Scientist: The target is a cytoplasmic protein from Zoopagomycota, or possibly one domain of it: MSKTTAANRGTLTVRLIKSFEYRTFKNIVLRDVDFAHTTAGELKARIQTEIHTASGMKPFRTVPYDTLKIYTKAHGAKMANQTNNLIINLDNNEWILSNDHDMLDYHGIGHETEISYYNREAFEQFKHNPEVKW

The starting nanobody, numbered sequentially along its chain, is: QVQLQESGGGLVQAGGSLRLSCAVSGITASKAYMYWYRQAPGKQRELVAIIISSGIIFYADSAKGRFTISRDNTKNTVYLQMDNLKPEDTAVYYCNAIYKFSEYWGQGTQVTVSS

The two are predicted to dock like this:
């Protein structure tokens, strides 16, 4: 009987952002993540595995995801889960996991943390021409 | 105009080695997310290995410790070195690329591992 999870293991919610202008995203829940022994790069690879193996992910397979950023608002996450709108923190660039070799817990990532995963080039293009299309 | 051409498959005895090549044209492999998949008869296609544009590598559990993905940027080619091959590695192996929001597939190369 496995009653316990190590204190450094838990669940992450990943917001996969397909489109900034159409605010298209999907949440992935990653279970049993070891925050002290998983790097940002390994997290990216695990997410890519989910995108390419799980059912219903085909619309997201063509996005070249490269950037993880800690998501800062639980209320925004709830509203985004009920719509196809994308909400991303345009500030707080220090919340980007810029070093793929960093362990997740170094950035304060733990159980039930929400993280955005997106394409940096697409985000930069959106910032230069921030139109929302429906 | 984008082409992924796999080669290097064939028949090999268990315990043997093969190196698969994926020659890439029409896109730059080092700026793409490159994947190896395989499909055994009667089974769904499964991921084997990933090399993303930054060079980060991931292996499926079935490949860890036996297979190595690599990329030669001067030849625009991705490789899969397969060592200690087992009969359950028998499959058609496919190269796959994600580049600028588009997905590309090769036609596959057959790998057959005899006992």
């Amino acid at each position: 009987m496995s009653k316990t999870t190590a204190a450094n293991r838990g669940t992450l919610t990943v917001r996969l952002i397909k489109s900034f202008e159409y605010r298209t995203f999907k949440n992935i829940v990653l279970r049993d993540v070891d925050f002290a022994h998983t790097t940002a790069g390994e997290l990216k690879a695990r997410i890519q595995t989910e995108i390419h193996t799980a059912s219903g992910m085909k619309p997201f397979r063509t996005v070249p995801y490269d950037t993880l950023k800690i998501y800062t608002k639980a209320h925004g996450a709830k509203m985004a889960n009920q719509t196809n709108n994308l909400i991303i923190n345009l500030d707080n660039n220090e919340w980007i996991l810029s070093n793929d070799h960093d362990m997740l817990d170094y950035h304060g990532i733990g159980h039930e943390t929400e993280i955005s995963y997106y394409n940096r080039e697409a985000f930069e293009q959106f910032k230069h021409n921030p139109e929302v299309k429906w | 105009q984008v082409q992924l051409q796999e080669s290097g498959g064939g028949l090999v005895q268990a315990g043997g080695s093969l190196r698969l090549s994926c020659a890439v044209s029409g896109i730059t492999a080092s700026k793409a997310y490159m994947y190896w998949y395989r499909q055994a008869p009667g089974k769904q296609r499964e991921l084997v290995a990933i090399i993303i544009s930054s060079g980060i590598i991931f292996y499926a559990d079935s490949a860890k410790g036996r297979f190595t993905i690599s990329r030669d940027n001067t030849k625009n080619t991705v490789y899969l070195q397969m060592d200690n091959l087992k009969p359950e590695d028998t499959a058609v192996y496919y190269c796959n690329a994600i580049y600028k929001f588009s997905e590309y597939w090769g036609q596959g190369t057959q790998v057959t591992v005899s006992s």

Colleague: All the structures and outcomes here are a model's predictions, plausible but never measured.

Scientist: What does Phe101Gly, in the binder's CDR3, do to binding?

Colleague: It is predicted to weaken binding. Glycine removes the aromatic side chain, but neither version has a reliable placement on the target, so contacts can't explain the result. The starting design stays.

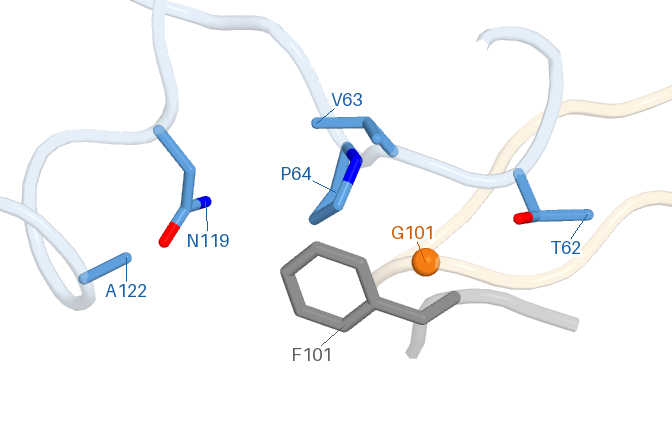
Phe101Gly near target Thr62, Val63, Pro64, Asn119 and Ala122, with the old side chain gray, the new residue orange and the target blue. Throughout, dashed lines are the polar contacts of just the one model drawn; the discussion ignores those that don't recur across predictions.

Scientist: Does Tyr35Leu, in CDR1, weaken or strengthen the grip?

Colleague: It strengthens the predicted grip and is carried forward. The binder now settles into a definite position, with Leu35 against target His52. Perhaps the smaller, nonpolar side chain fits where tyrosine cannot.

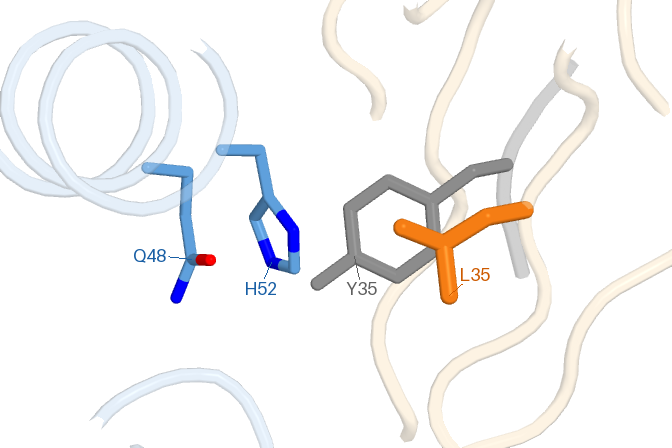
Tyr35Leu with target Gln48 and His52.

Scientist: Would the Phe101Met variant bind more weakly than the best design so far, or more strongly?

Colleague: More weakly, the model suggests, so Phe101 stays. Its ring rests on target Val63, Pro64 and Asn119, whereas methionine leaves the binder's placement uncertain. A flexible chain may be a poor substitute for a broad, flat surface.

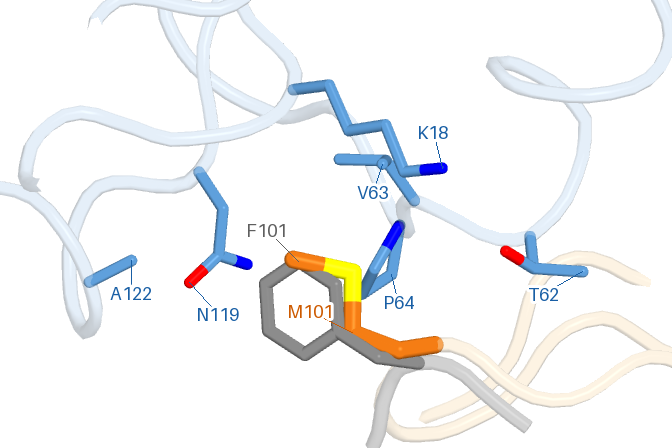
Phe101Met with target Val63, Pro64, Asn119 and their neighbours.

Scientist: Does Phe58Asp, in CDR2, favour binding or disfavour it?

Colleague: The prediction favours it, so Asp58 is kept. Phenylalanine lies against Ala45 and Thr49 on a target helix. Aspartate still touches Ala45 and hydrogen-bonds to Thr49, which plausibly suits that hydroxyl better. Nearby, binder Ile52 gains contact with target Ala45 and Gln48, and binder Ile56 with target Glu42.

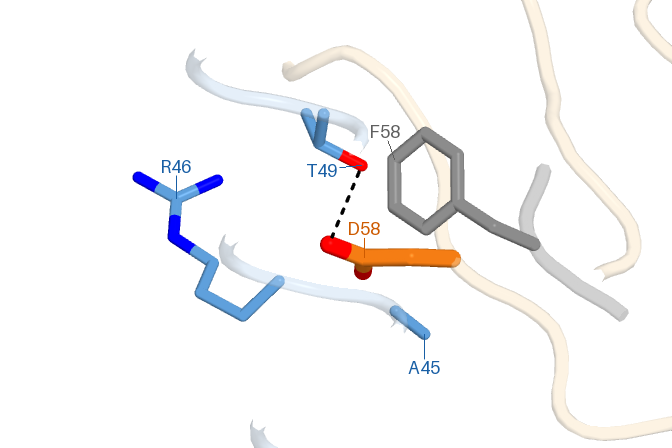
Phe58Asp with target Ala45, Arg46 and Thr49.

Scientist: Would you keep Ser102Pro, in CDR3, or drop it?

Colleague: Drop it; predicted binding suffers badly. Serine only grazes target Thr62, yet with proline the model cannot place the binder reliably. Proline restricts the backbone and may distort the loop that presents Phe101.

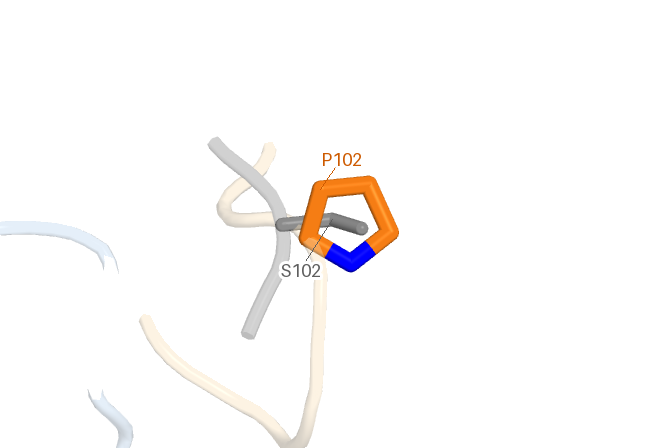
Ser102Pro, with no target residue close enough to be drawn.

Scientist: What does Leu35Ile + Glu103Asp do?

Colleague: It weakens modelled binding, so neither mutation stays. Ile35 meets target His52 as leucine does, and Asp103 in CDR3 sits against target Thr62, which glutamate only brushes. Binder Ile52 loses contact with target Gln48, hinting at a shifted fit, but the two mutations' effects can't be separated.

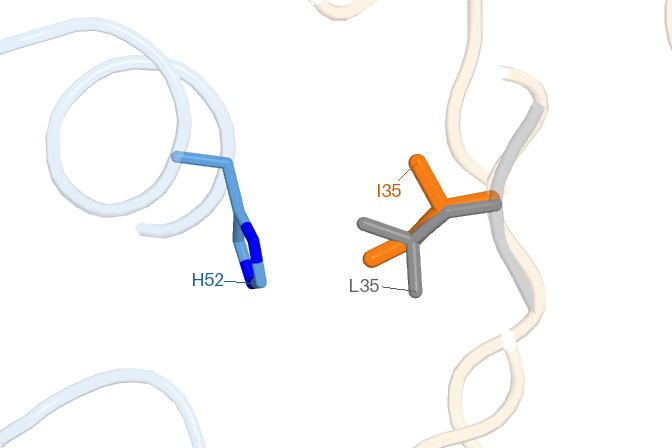
Leu35Ile with target His52.

Scientist: With Asp58 now in place, does Phe101Met loosen or tighten the grip?

Colleague: It greatly loosens the predicted grip and is dropped again. The ring's contacts with target Val63, Pro64 and Asn119 give way to an uncertain docking. Asp58 apparently cannot compensate for losing the aromatic group.

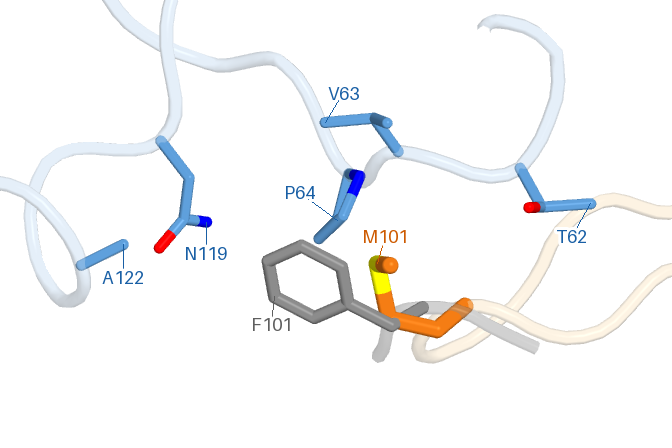
Phe101Met with target Thr62, Val63, Pro64, Asn119 and Ala122.

Scientist: Would Asp58Gly + Ile98His bind more weakly or more strongly?

Colleague: Much more weakly, by prediction, and no dependable arrangement emerges. Glycine removes the side chain that hydrogen-bonds to target Thr49. In CDR3, a polar ring replaces the isoleucine nestled against target His52 and Thr62. Either could be responsible, and both are discarded.

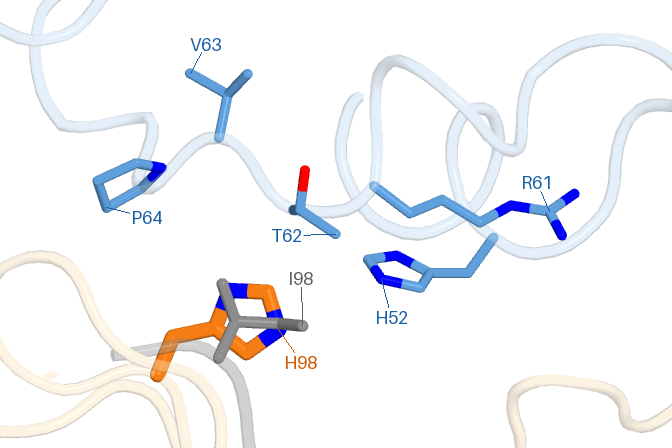
Ile98His with target His52, Arg61, Thr62, Val63 and Pro64.

Scientist: Is binding favoured or disfavoured by Leu35Thr + Asp58Glu?

Colleague: Strongly disfavoured in the model, which no longer finds a clear way to seat the binder. Threonine offers target His52 less nonpolar surface than leucine, while glutamate keeps the charge but may overreach target Thr49. This step can't tell those explanations apart, and Leu35 and Asp58 remain.

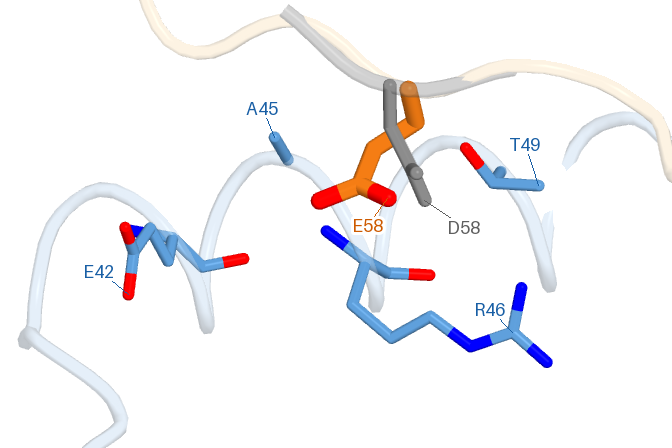
Asp58Glu, laid onto the earlier design's pose, with target Glu42, Ala45, Arg46 and Thr49.

Scientist: Keep or drop Tyr33Trp, in CDR1?

Colleague: Drop it; expected binding falls sharply. Tyrosine leans on target Gln48 and hydrogen-bonds to the target's Tyr65 backbone and Tyr117. With tryptophan the placement becomes unreliable, perhaps because the larger ring doesn't fit, though the hydroxyl is also gone.

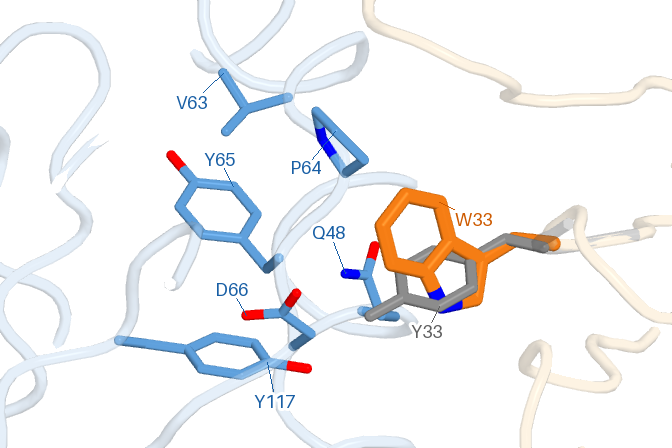
Tyr33Trp with target Gln48, Tyr65, Tyr117 and their neighbours.

Scientist: What does Ile52His, in CDR2, do to binding?

Colleague: It is predicted to weaken it greatly, so Ile52 stays. Isoleucine fits against target Ala45 and Gln48, while histidine yields no convincing complex. A rigid, polar ring may sit poorly against that stretch of helix.

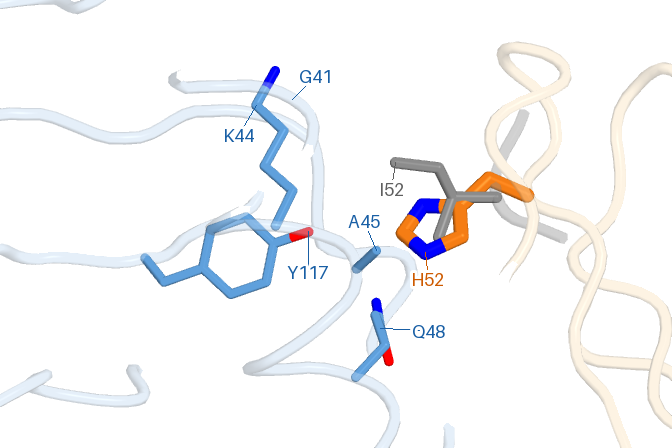
Ile52His with target Gly41, Lys44, Ala45, Gln48 and Tyr117.

Scientist: Does Ile50Leu, also in CDR2, weaken or strengthen the grip?

Colleague: It strengthens the computed grip and joins the best design so far. Isoleucine touches only target Gln48, while leucine also reaches Ala45 and Thr49. The two are the same size, so moving the branch farther from the backbone probably matches the helix surface better.

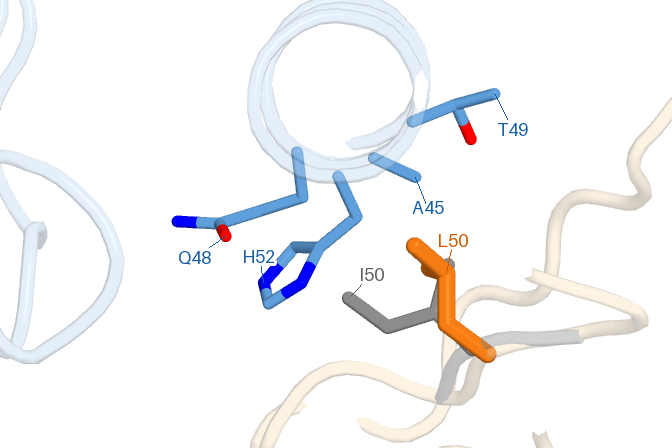
Ile50Leu with target Ala45, Gln48, Thr49 and His52.

Scientist: Would Ile52Phe make a weaker binder or a stronger one?

Colleague: A far weaker one, the model says, and it is set aside. Isoleucine's contacts with target Ala45 and Gln48 give way to an unsettled placement. Since nonpolar phenylalanine fares like histidine, ring shape or bulk seems a likelier problem than polarity.

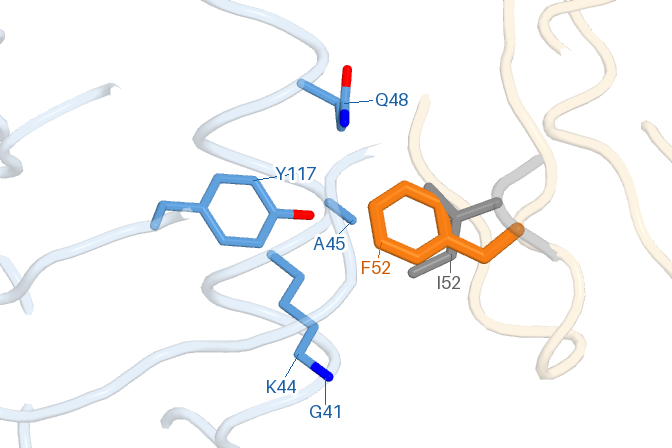
Ile52Phe with target Gly41, Lys44, Ala45, Gln48 and Tyr117.

Scientist: Does Phe101Trp favour binding or disfavour it?

Colleague: It favours predicted binding, so Trp101 is carried forward. Both rings lie on target Val63, Pro64 and Asn119, so no new partner explains the gain. Tryptophan may cover this patch more fully, consistent with the poorer results for glycine and methionine.

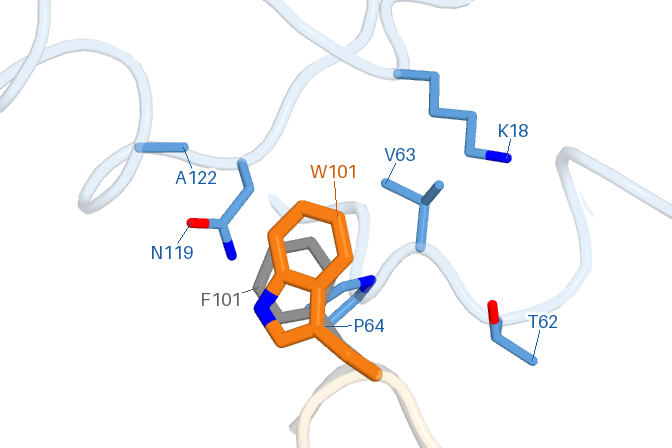
Phe101Trp with target Val63, Pro64, Asn119, Ala122 and their neighbours.

Scientist: Would you keep Leu35Pro or drop it?

Colleague: Drop it; modelled binding suffers. Proline scarcely reaches target His52, which leucine presses against. Binder Tyr33 gains contact with target Tyr65 and forms a hydrogen bond to target Tyr117, and binder Glu103 makes a salt bridge with target Arg61. Those gains seem not to offset the looser fit at His52, or possible backbone strain.

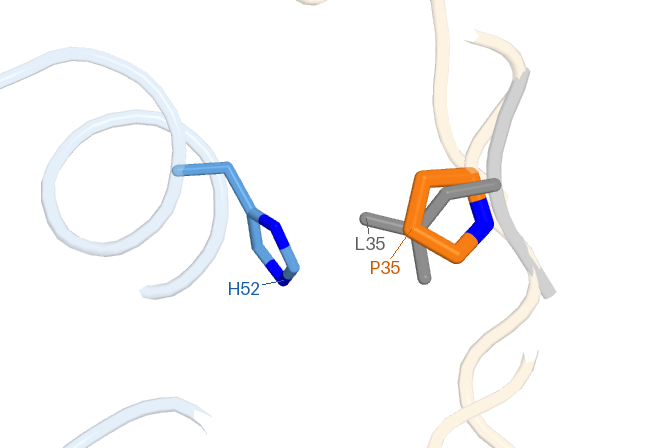
Leu35Pro with target His52.

Scientist: What does Tyr33Leu + Ile56Gly do?

Colleague: It strengthens predicted binding, and both mutations stay. Leu33 gives up tyrosine's hydrogen bond to the target's Tyr65 backbone, but keeps Gln48 and adds His52. In CDR2, Ile56 rests on target Gly41, Glu42 and Ala45, whereas glycine just skims Gly41 and Ala45. Binder Ile52 trades target Gln48 for Lys44. Smaller side chains may let the binder settle better, but neither mutation can be credited alone.

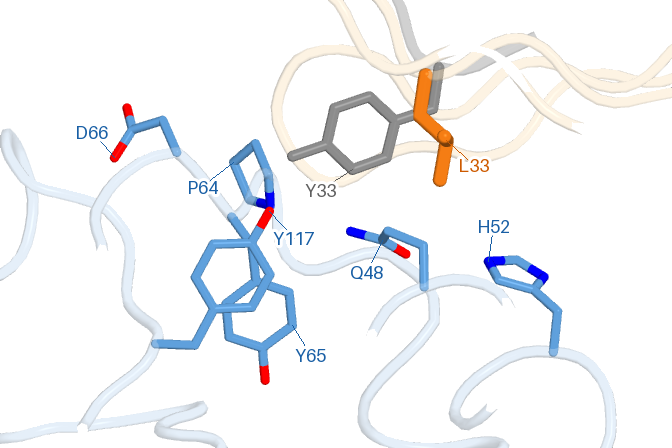
Tyr33Leu with target Gln48, His52, Tyr65, Tyr117 and their neighbours.

Scientist: Does Leu33Glu + Ile52Thr loosen or tighten the grip?

Colleague: It loosens the predicted grip severely, leaving no trustworthy placement, so both are dropped. Leu33 covers target Gln48 and His52, and binder Ile52 covers target Lys44 and Ala45. Burying charged or polar replacements there may be costly, though each one's share is unknown.

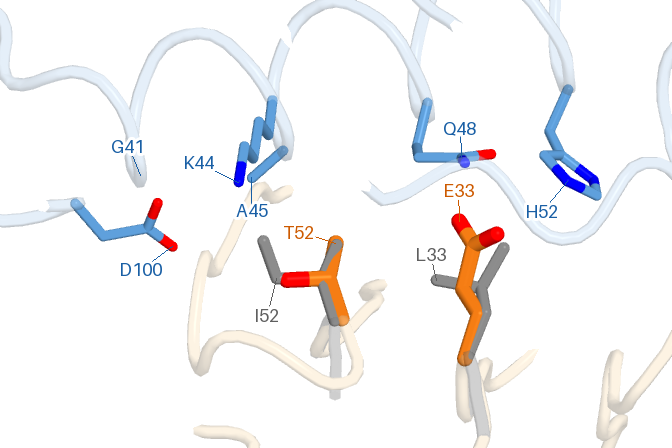
Leu33Glu + Ile52Thr, laid onto the earlier design's pose, with target Lys44, Ala45, Gln48, His52 and their neighbours.

Scientist: Which design is best overall?

Colleague: The one with Tyr33Leu + Tyr35Leu + Ile50Leu + Ile56Gly + Phe58Asp + Phe101Trp. It is predicted to bind far better than the start, with a confidently modelled interface.

Its sequence is: QVQLQESGGGLVQAGGSLRLSCAVSGITASKALMLWYRQAPGKQRELVALIISSGGIDYADSAKGRFTISRDNTKNTVYLQMDNLKPEDTAVYYCNAIYKWSEYWGQGTQVTVSS

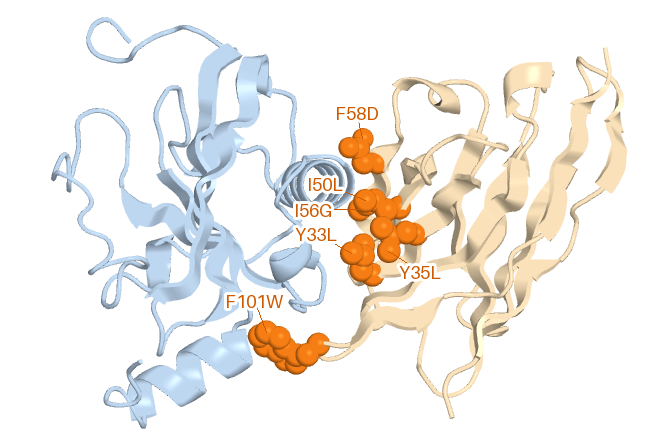
The final complex, with the target pale blue, the binder pale orange and side chains that differ from the start as orange spheres.

Scientist: So what does this target want from a binder?

Colleague: The predictions favour medium-sized aliphatic side chains along the target helix from Lys44 to Thr53, supplied by binder Leu33, Leu35, Leu47, Leu50 and Ile52. Target His52 is a hub, touched by binder Leu33, Leu35, Leu47 and Ile98 and hydrogen-bonded to framework Tyr37.

On the neighbouring target loop, binder Ile98 meets Arg61 and Thr62. A large aromatic is favoured at binder position 101, where tryptophan covers target Val63, Pro64, Asn119 and Ala122. Short polar side chains add hydrogen bonds, from binder Asp58 to target Thr49 and binder Ser54 to target Asp100, though Ser54, like Tyr37 and Leu47, is never varied.

On the binder, the predictions argue against aromatic rings at 52, tyrosine at 35, tryptophan at 33, proline at 35 or 102, and glycine or methionine at 101. Polar replacements for the aliphatic contacts also look unfavourable, although that evidence comes only from paired mutations and the bulky histidine at 52.